User: The target is the PliI/PliC-like inhibitor of I-type lysozyme from Aeromonas.

Target sequence: MMMKRWVFTLLLAMAGAMQAGELPRQLTLPTGLVITLEQGSGEPASIGSYALRLYSGSNPRFPLDDFIAGIIMPRNGSLVAARLVDLNDDKQPELIVVAQSAGSGGYLSADAFTVTPEGIESYSQVVDLPPDSDLVKALRAPQE

Starting minibinder: QRRRRRTLDTEYDYETKQYELTYEEYDEDDDVIKYRRFYVPITPDEKISFNAKTGTVTISPVR

Expert: Every structure and binding outcome here is computed, not measured.

User: What do the binder swaps R37K and P61V do in round one?

Expert: Computed binding goes down sharply. R37, in strand 3, only grazes target E43, while P61, in strand 5, rests against target F67. Losing that ring-to-ring fit may matter, but the variant has no reliable placement to show it. The starting design remains the incumbent.

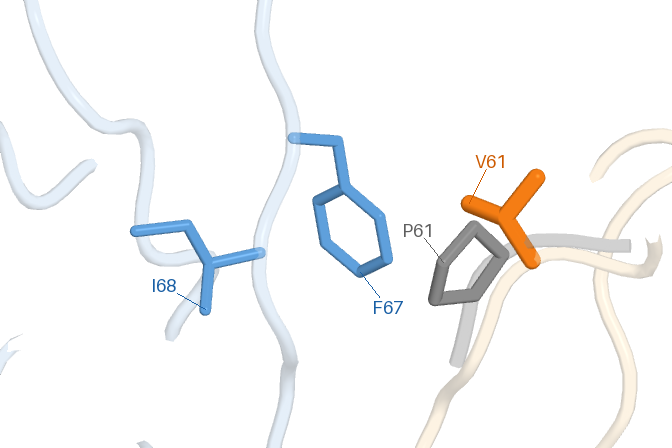
P61V near target F67 and I68, with the old side chain gray, the new one orange and target residues blue. Only one of the repeated predictions is pictured each time, with dashes for its possible hydrogen bonds; the text follows the consensus of the predictions, so the two can differ.

User: What about L21F, R36V, P41D and I59M?

Expert: They are predicted to weaken binding. F21, in strand 2, gains packing against target S49 and I72, and V36 still meets target I47. However, D41 trades a backbone hydrogen bond to target R53 for a bond to target S41, and M59 leaves target F67 for R53. The binder shifts and its Y39 loses its bonds to target S41 and E43, which may outweigh the gains.

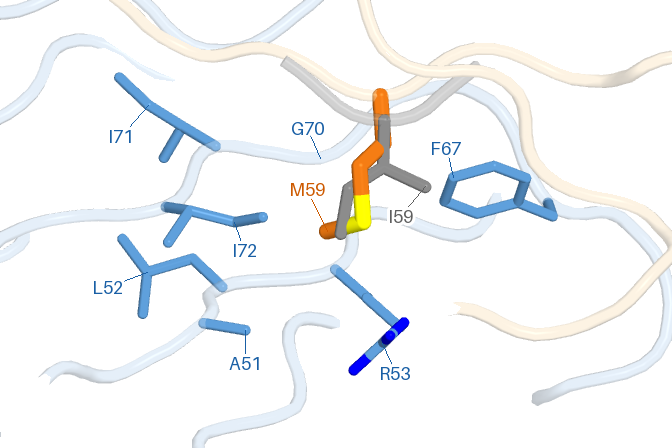
I59M among target A51, R53, F67, G70 and I72.

User: And L8F, R36Y, F38M and T56S?

Expert: This variant is predicted to bind worse. In strand 3, Y36 adds target P74, but M38 gives up the phenylalanine's contacts with target I72 and P74 while reaching E43. S56 lets go of target I71, and position 8 stays off the interface. Lost nonpolar packing is a plausible cause.

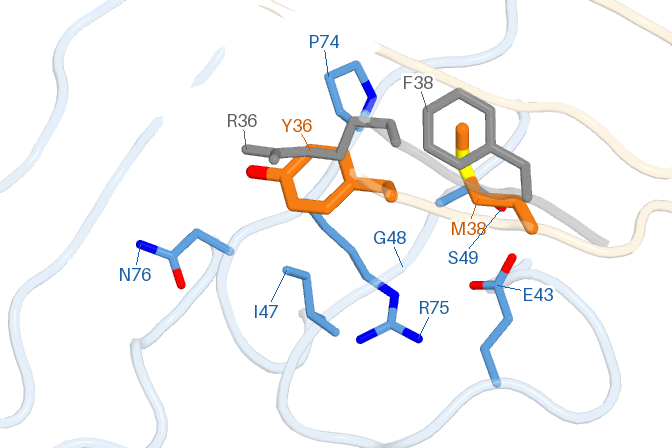
F38M and R36Y near target E43, I47, G48, S49 and P74.

User: How do Y19A and T56R fare?

Expert: Computed binding goes up greatly, and this becomes the incumbent. In strand 5, T56 leans on target I71, whereas the long, positive R56 forms a salt bridge with target E121 and a hydrogen bond to the I120 backbone. Binder L21 and I48 also settle against target I72 as F38 leaves it. Arginine is the likelier contributor, since position 19 makes no steady contact, but the swaps are not separated.

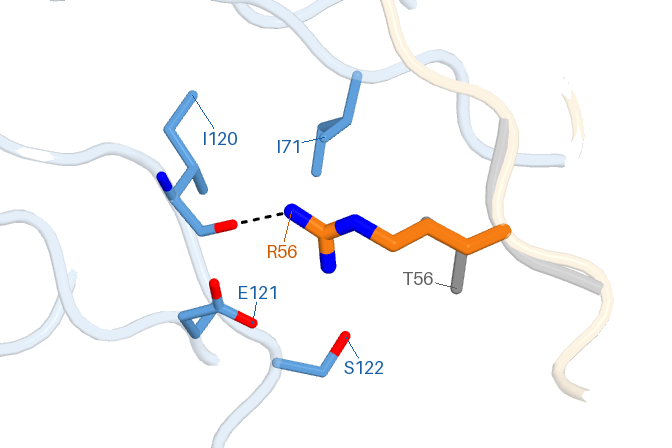
T56R beside target I71, I120, E121 and S122.

User: What follows from F38A, K47M, R56T and S60T?

Expert: Predicted binding is greatly reduced, and the binder sits differently. A38 loses the ring's packing on target G48, S49 and P74, and T56 loses the bonds to target I120 and E121. M47, in strand 4, picks up target I71 and M73, apparently too little compensation, while T60 makes no lasting contact.

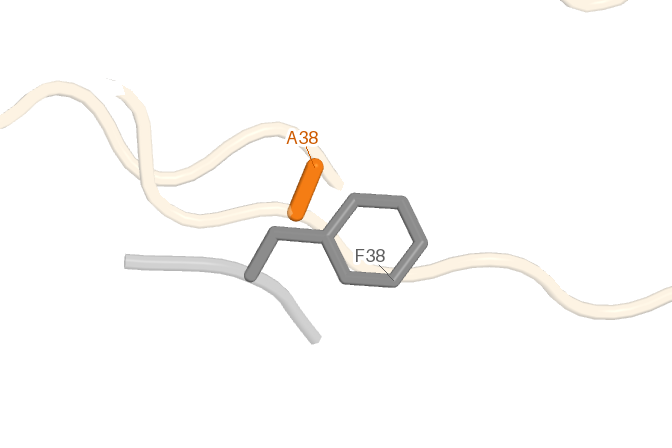
F38A, with the old binder overlaid on the new pose and no target residue near enough to draw.

User: What happens with Q18T, L21W, P41S and E46Y?

Expert: The calculation strongly disfavors them and finds no trustworthy arrangement. In the incumbent, Q18 brushes target S41, L21 meets target I72, P41 lies against target E38 and S41, and E46, in strand 4, pairs with target R53. Tyrosine cannot supply that negative charge, and tryptophan may crowd the site.

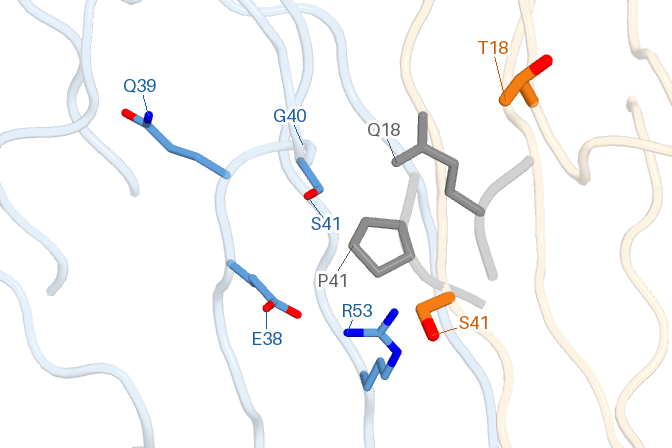
P41S and Q18T near target E38, G40, S41 and R53.

User: And R36E with I48S?

Expert: Computed binding drops steeply, with no dependable pose. R36 lies along target I47, and I48, in strand 4, touches target I72. A shorter acid and a small polar serine would probably cover those nonpolar side chains poorly.

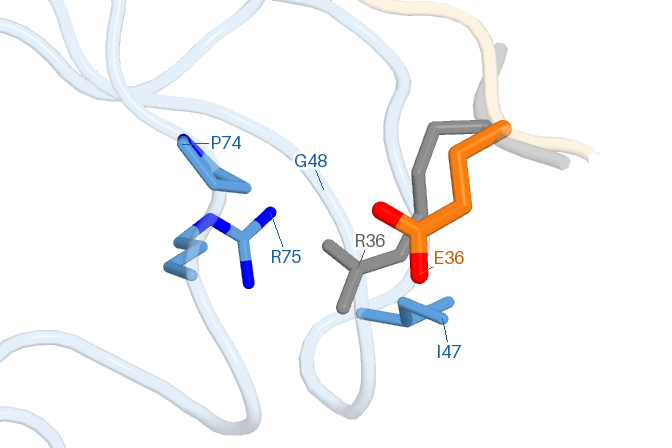
R36E overlaid on the incumbent's pose, near target I47, G48, P74 and R75.

User: What do I48V and I59L do?

Expert: Predicted binding is essentially unchanged, so the incumbent stays. The shorter V48 no longer reaches target I72, and binder L21 loses it too. L59 exchanges target F67 for R53 but keeps its packing on G70 and I72 and its backbone bond to G70. Similar aliphatic side chains seem tolerated here.

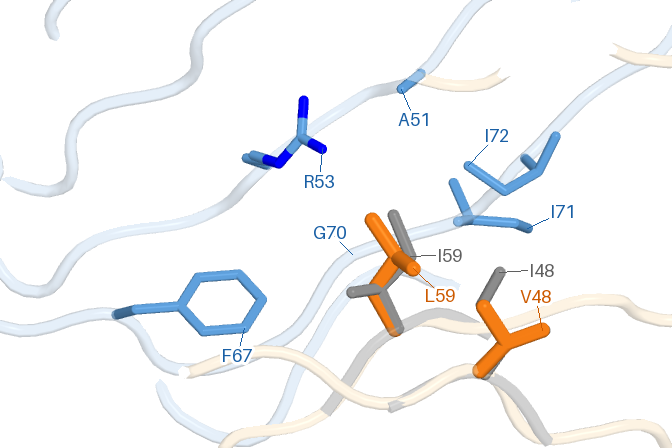
I59L and I48V near target R53, F67, G70 and I72.

User: Next, R36F, E46R, T58F and I59A?

Expert: This design is predicted to bind far worse, in a different pose. R46 puts a positive charge where glutamate pairs with target R53, and that bridge disappears. A59 loses target F67, G70 and I72, and neither new phenylalanine finds a steady partner. Charge repulsion and lost packing could both contribute.

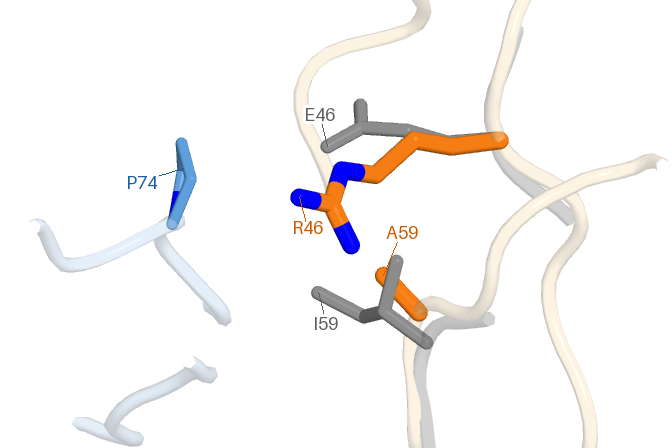
I59A and E46R, with the old binder overlaid on the new pose, near target P74.

User: How about Y39H, V40F, R56Y and V57A?

Expert: They are predicted to weaken binding greatly. In strand 3, F40 spreads from target I72 onto G40, S49, Y50 and A51, but H39 loses the backbone bonds to target S41 and E43. Y56 replaces the bonds to target I120 and E121 with packing on I71, M73 and P74, while A57 retains target I72. Broader packing apparently cannot offset the missing polar links.

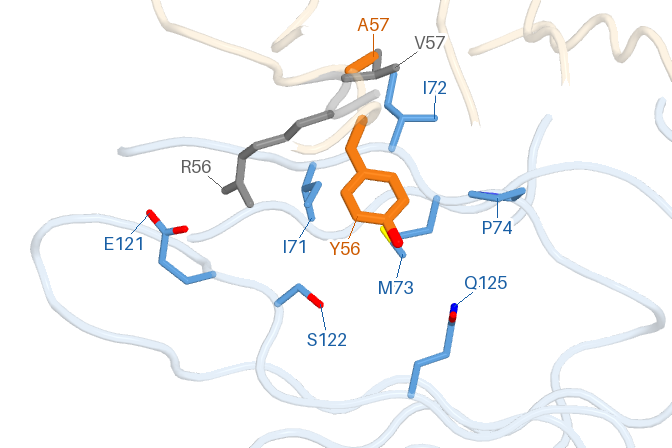
R56Y and V57A near target I71, I72, M73, P74 and E121.

User: What of F38V, P41V, I42L and E46M?

Expert: Predicted binding is much reduced. V38 keeps only target S49, and V41 holds its backbone bond to target R53 but loses its packing. Neutral M46 touches target R53 and F67 without a salt bridge, and the loop residue L42 has no steady contact. The blame cannot be assigned to one swap.

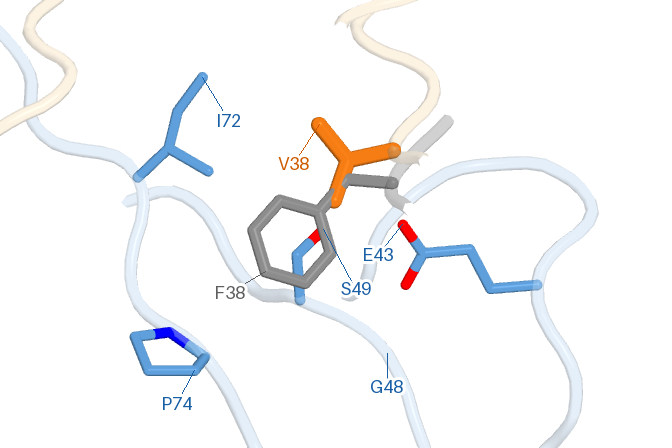
F38V near target E43, G48, S49, I72 and P74.

User: And I42V with E46I?

Expert: The pair is strongly disfavored by the calculation. I46 cannot form the salt bridge with target R53 and merely skims F67. V42 loses a faint contact with that same arginine, and binder Y39 loses its backbone pairing with target S41. Either swap could be responsible.

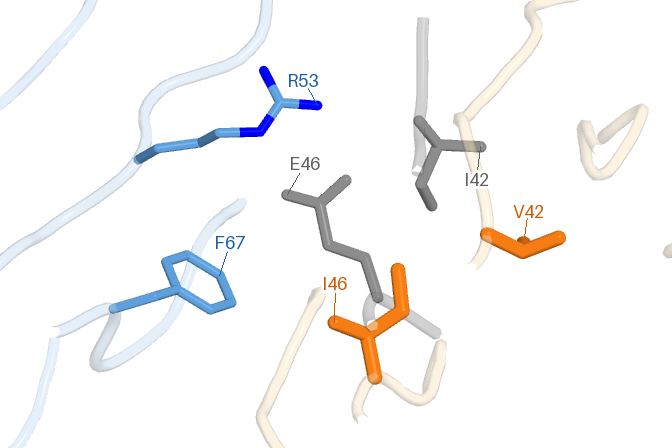
E46I and I42V near target R53 and F67.

User: What does I42E do alone?

Expert: Computed binding goes far down. Although I42 hardly meets target R53, replacing it shifts the binder. E42 finds no partner, binder F38 leaves target S49 and P74, and binder R6 pairs with target D128. The isoleucine may support the loop's shape, which its target contacts would not reveal.

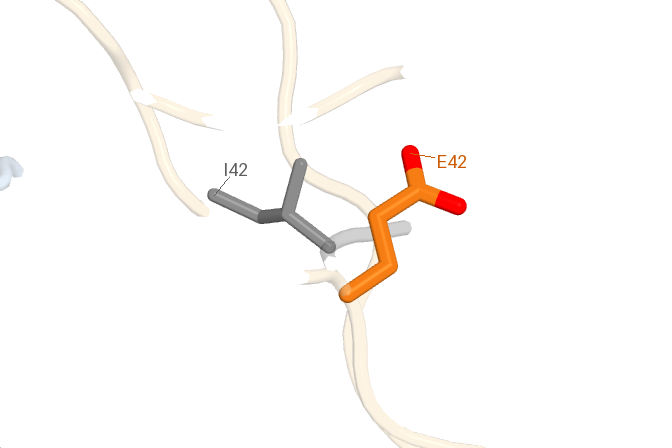
I42E, with the old binder overlaid on the new pose and no target residue near enough to draw.

User: And V57I?

Expert: It is predicted to strengthen binding and is carried into the incumbent. Both residues pack against target I72 and bond to its backbone from strand 5, so the contacts alone do not explain the gain. Isoleucine's extra carbon may fill the space more snugly while keeping a branched shape suited to strands.

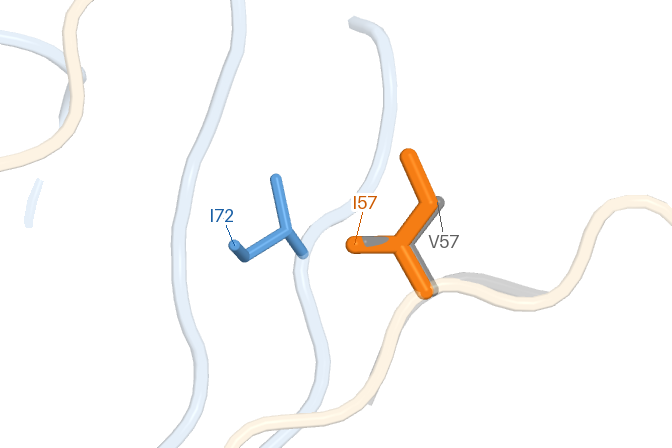
V57I beside target I72.

User: What comes of L21M and I57F?

Expert: Predicted binding is sharply reduced. Both positions still touch target I72, but binder R56 moves from target I120 and E121 to M73 and S122. The larger ring may displace strand 5, though M21 could also contribute.

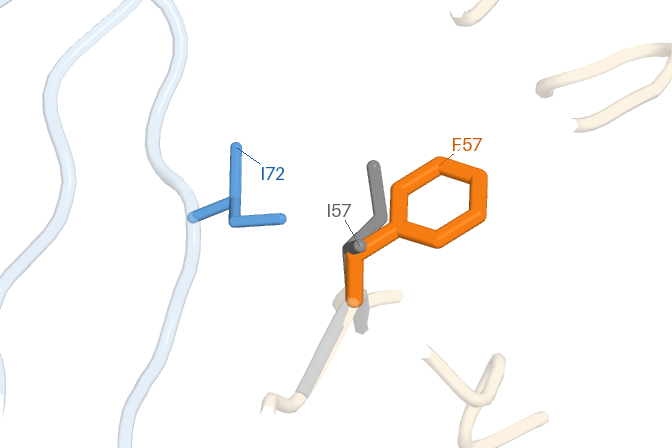
I57F beside target I72.

User: How does F38W compare?

Expert: Computed binding stays about level, and the incumbent is kept. Tryptophan covers target G48, S49 and P74 as phenylalanine does, and adds a hydrogen bond to the G48 backbone without evident benefit. Either flat ring appears to suit this surface.

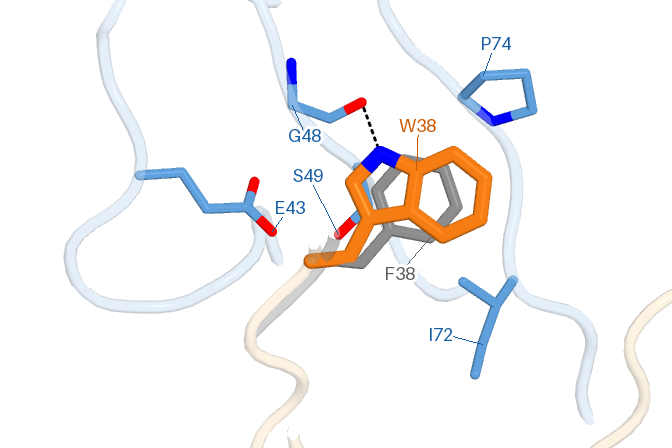
F38W near target E43, G48, S49, I72 and P74.

User: What about F38M, I42V, E46T and I48R?

Expert: The variant is predicted to bind much worse and cannot be placed with confidence. It removes the ring over target P74, trims the loop isoleucine, drops the acid facing target R53 and puts a charge at the position beside target I72. Any of these could be costly.

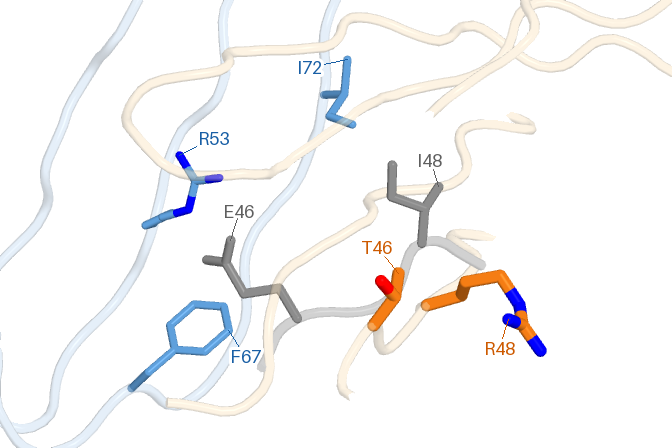
I48R and E46T overlaid on the incumbent's pose, near target R53, F67 and I72.

User: And I48F with I57W?

Expert: Computed binding falls a long way. Both rings touch target I72, yet binder R56 again abandons target I120 and E121 for M73 and S122. The resemblance to the I57F variant suggests that position 57 has limited room, although neither aromatic swap there is tested alone.

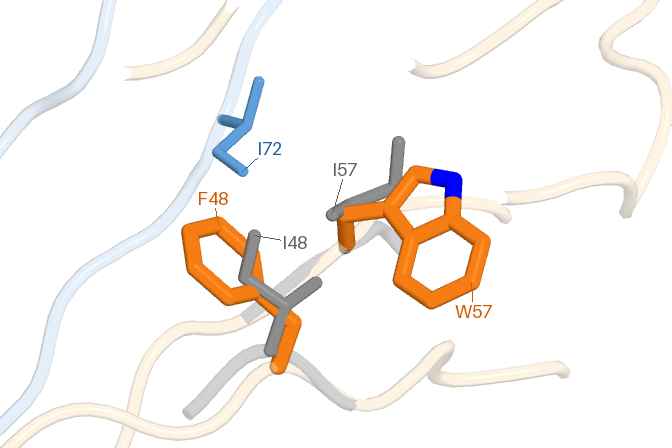
I57W and I48F beside target I72.

User: What do D9E, Q18I, K34E and Y39R do?

Expert: Predicted binding is improved, making this the incumbent. R39 loses tyrosine's packing on target E43 but keeps the backbone bonds to S41 and E43, and adds a hydrogen bond to the S41 backbone. Binder R36 gains one to target N76. Positions 9 and 34 stay clear of the target, and I18, like the glutamine, only brushes target S41. The new bonds may help, but no swap earns the credit alone.

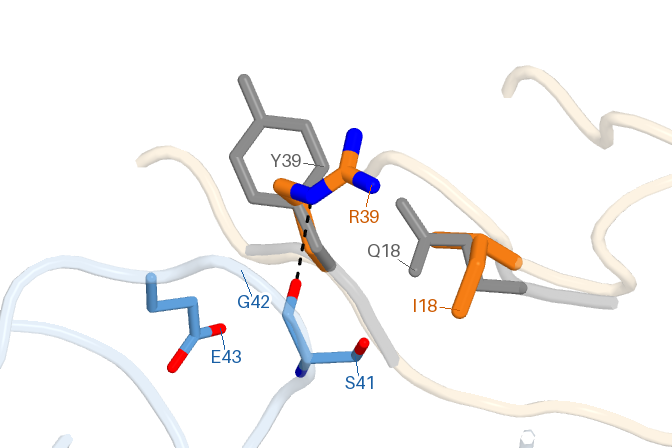
Y39R and Q18I near target S41, G42 and E43.

User: Which design is best overall?

Expert: That incumbent, carrying D9E, Q18I, Y19A, K34E, Y39R, T56R and V57I. It has a confidently modelled interface and is predicted to bind far better than the start.

Final sequence: QRRRRRTLETEYDYETKIAELTYEEYDEDDDVIEYRRFRVPITPDEKISFNAKTGRITISPVR

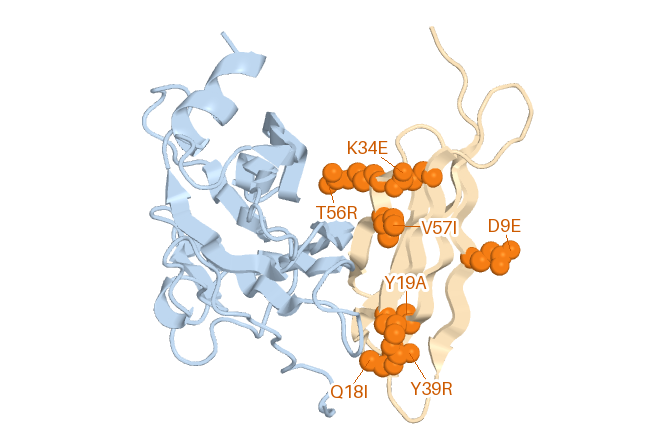
The final complex, with the target pale blue, the binder pale orange and side chains that differ from the start as orange spheres.

User: What does this target want from a binder?

Expert: The predictions favor backbone pairing from binder positions 57 and 59 to target I72 and G70, and from 39 to target S41. Around target I72 they favor medium aliphatic side chains at 21, 40, 48, 57 and 59, with isoleucine ahead of valine at 57. Position 38 suits phenylalanine or tryptophan over target G48, S49 and P74.

The favored designs also match charges, with binder E46 facing target R53 and binder R56 facing target E121. The best has arginines at 36 and 39 making hydrogen bonds, and keeps prolines at 41 and 61.

The calculation disfavors glutamate in place of binder I42, despite that residue's slight contact. It also disfavors variants that lose either salt bridge, remove the ring at 38 or put an aromatic at 57, though those lessons are less certain because the swaps come in combinations.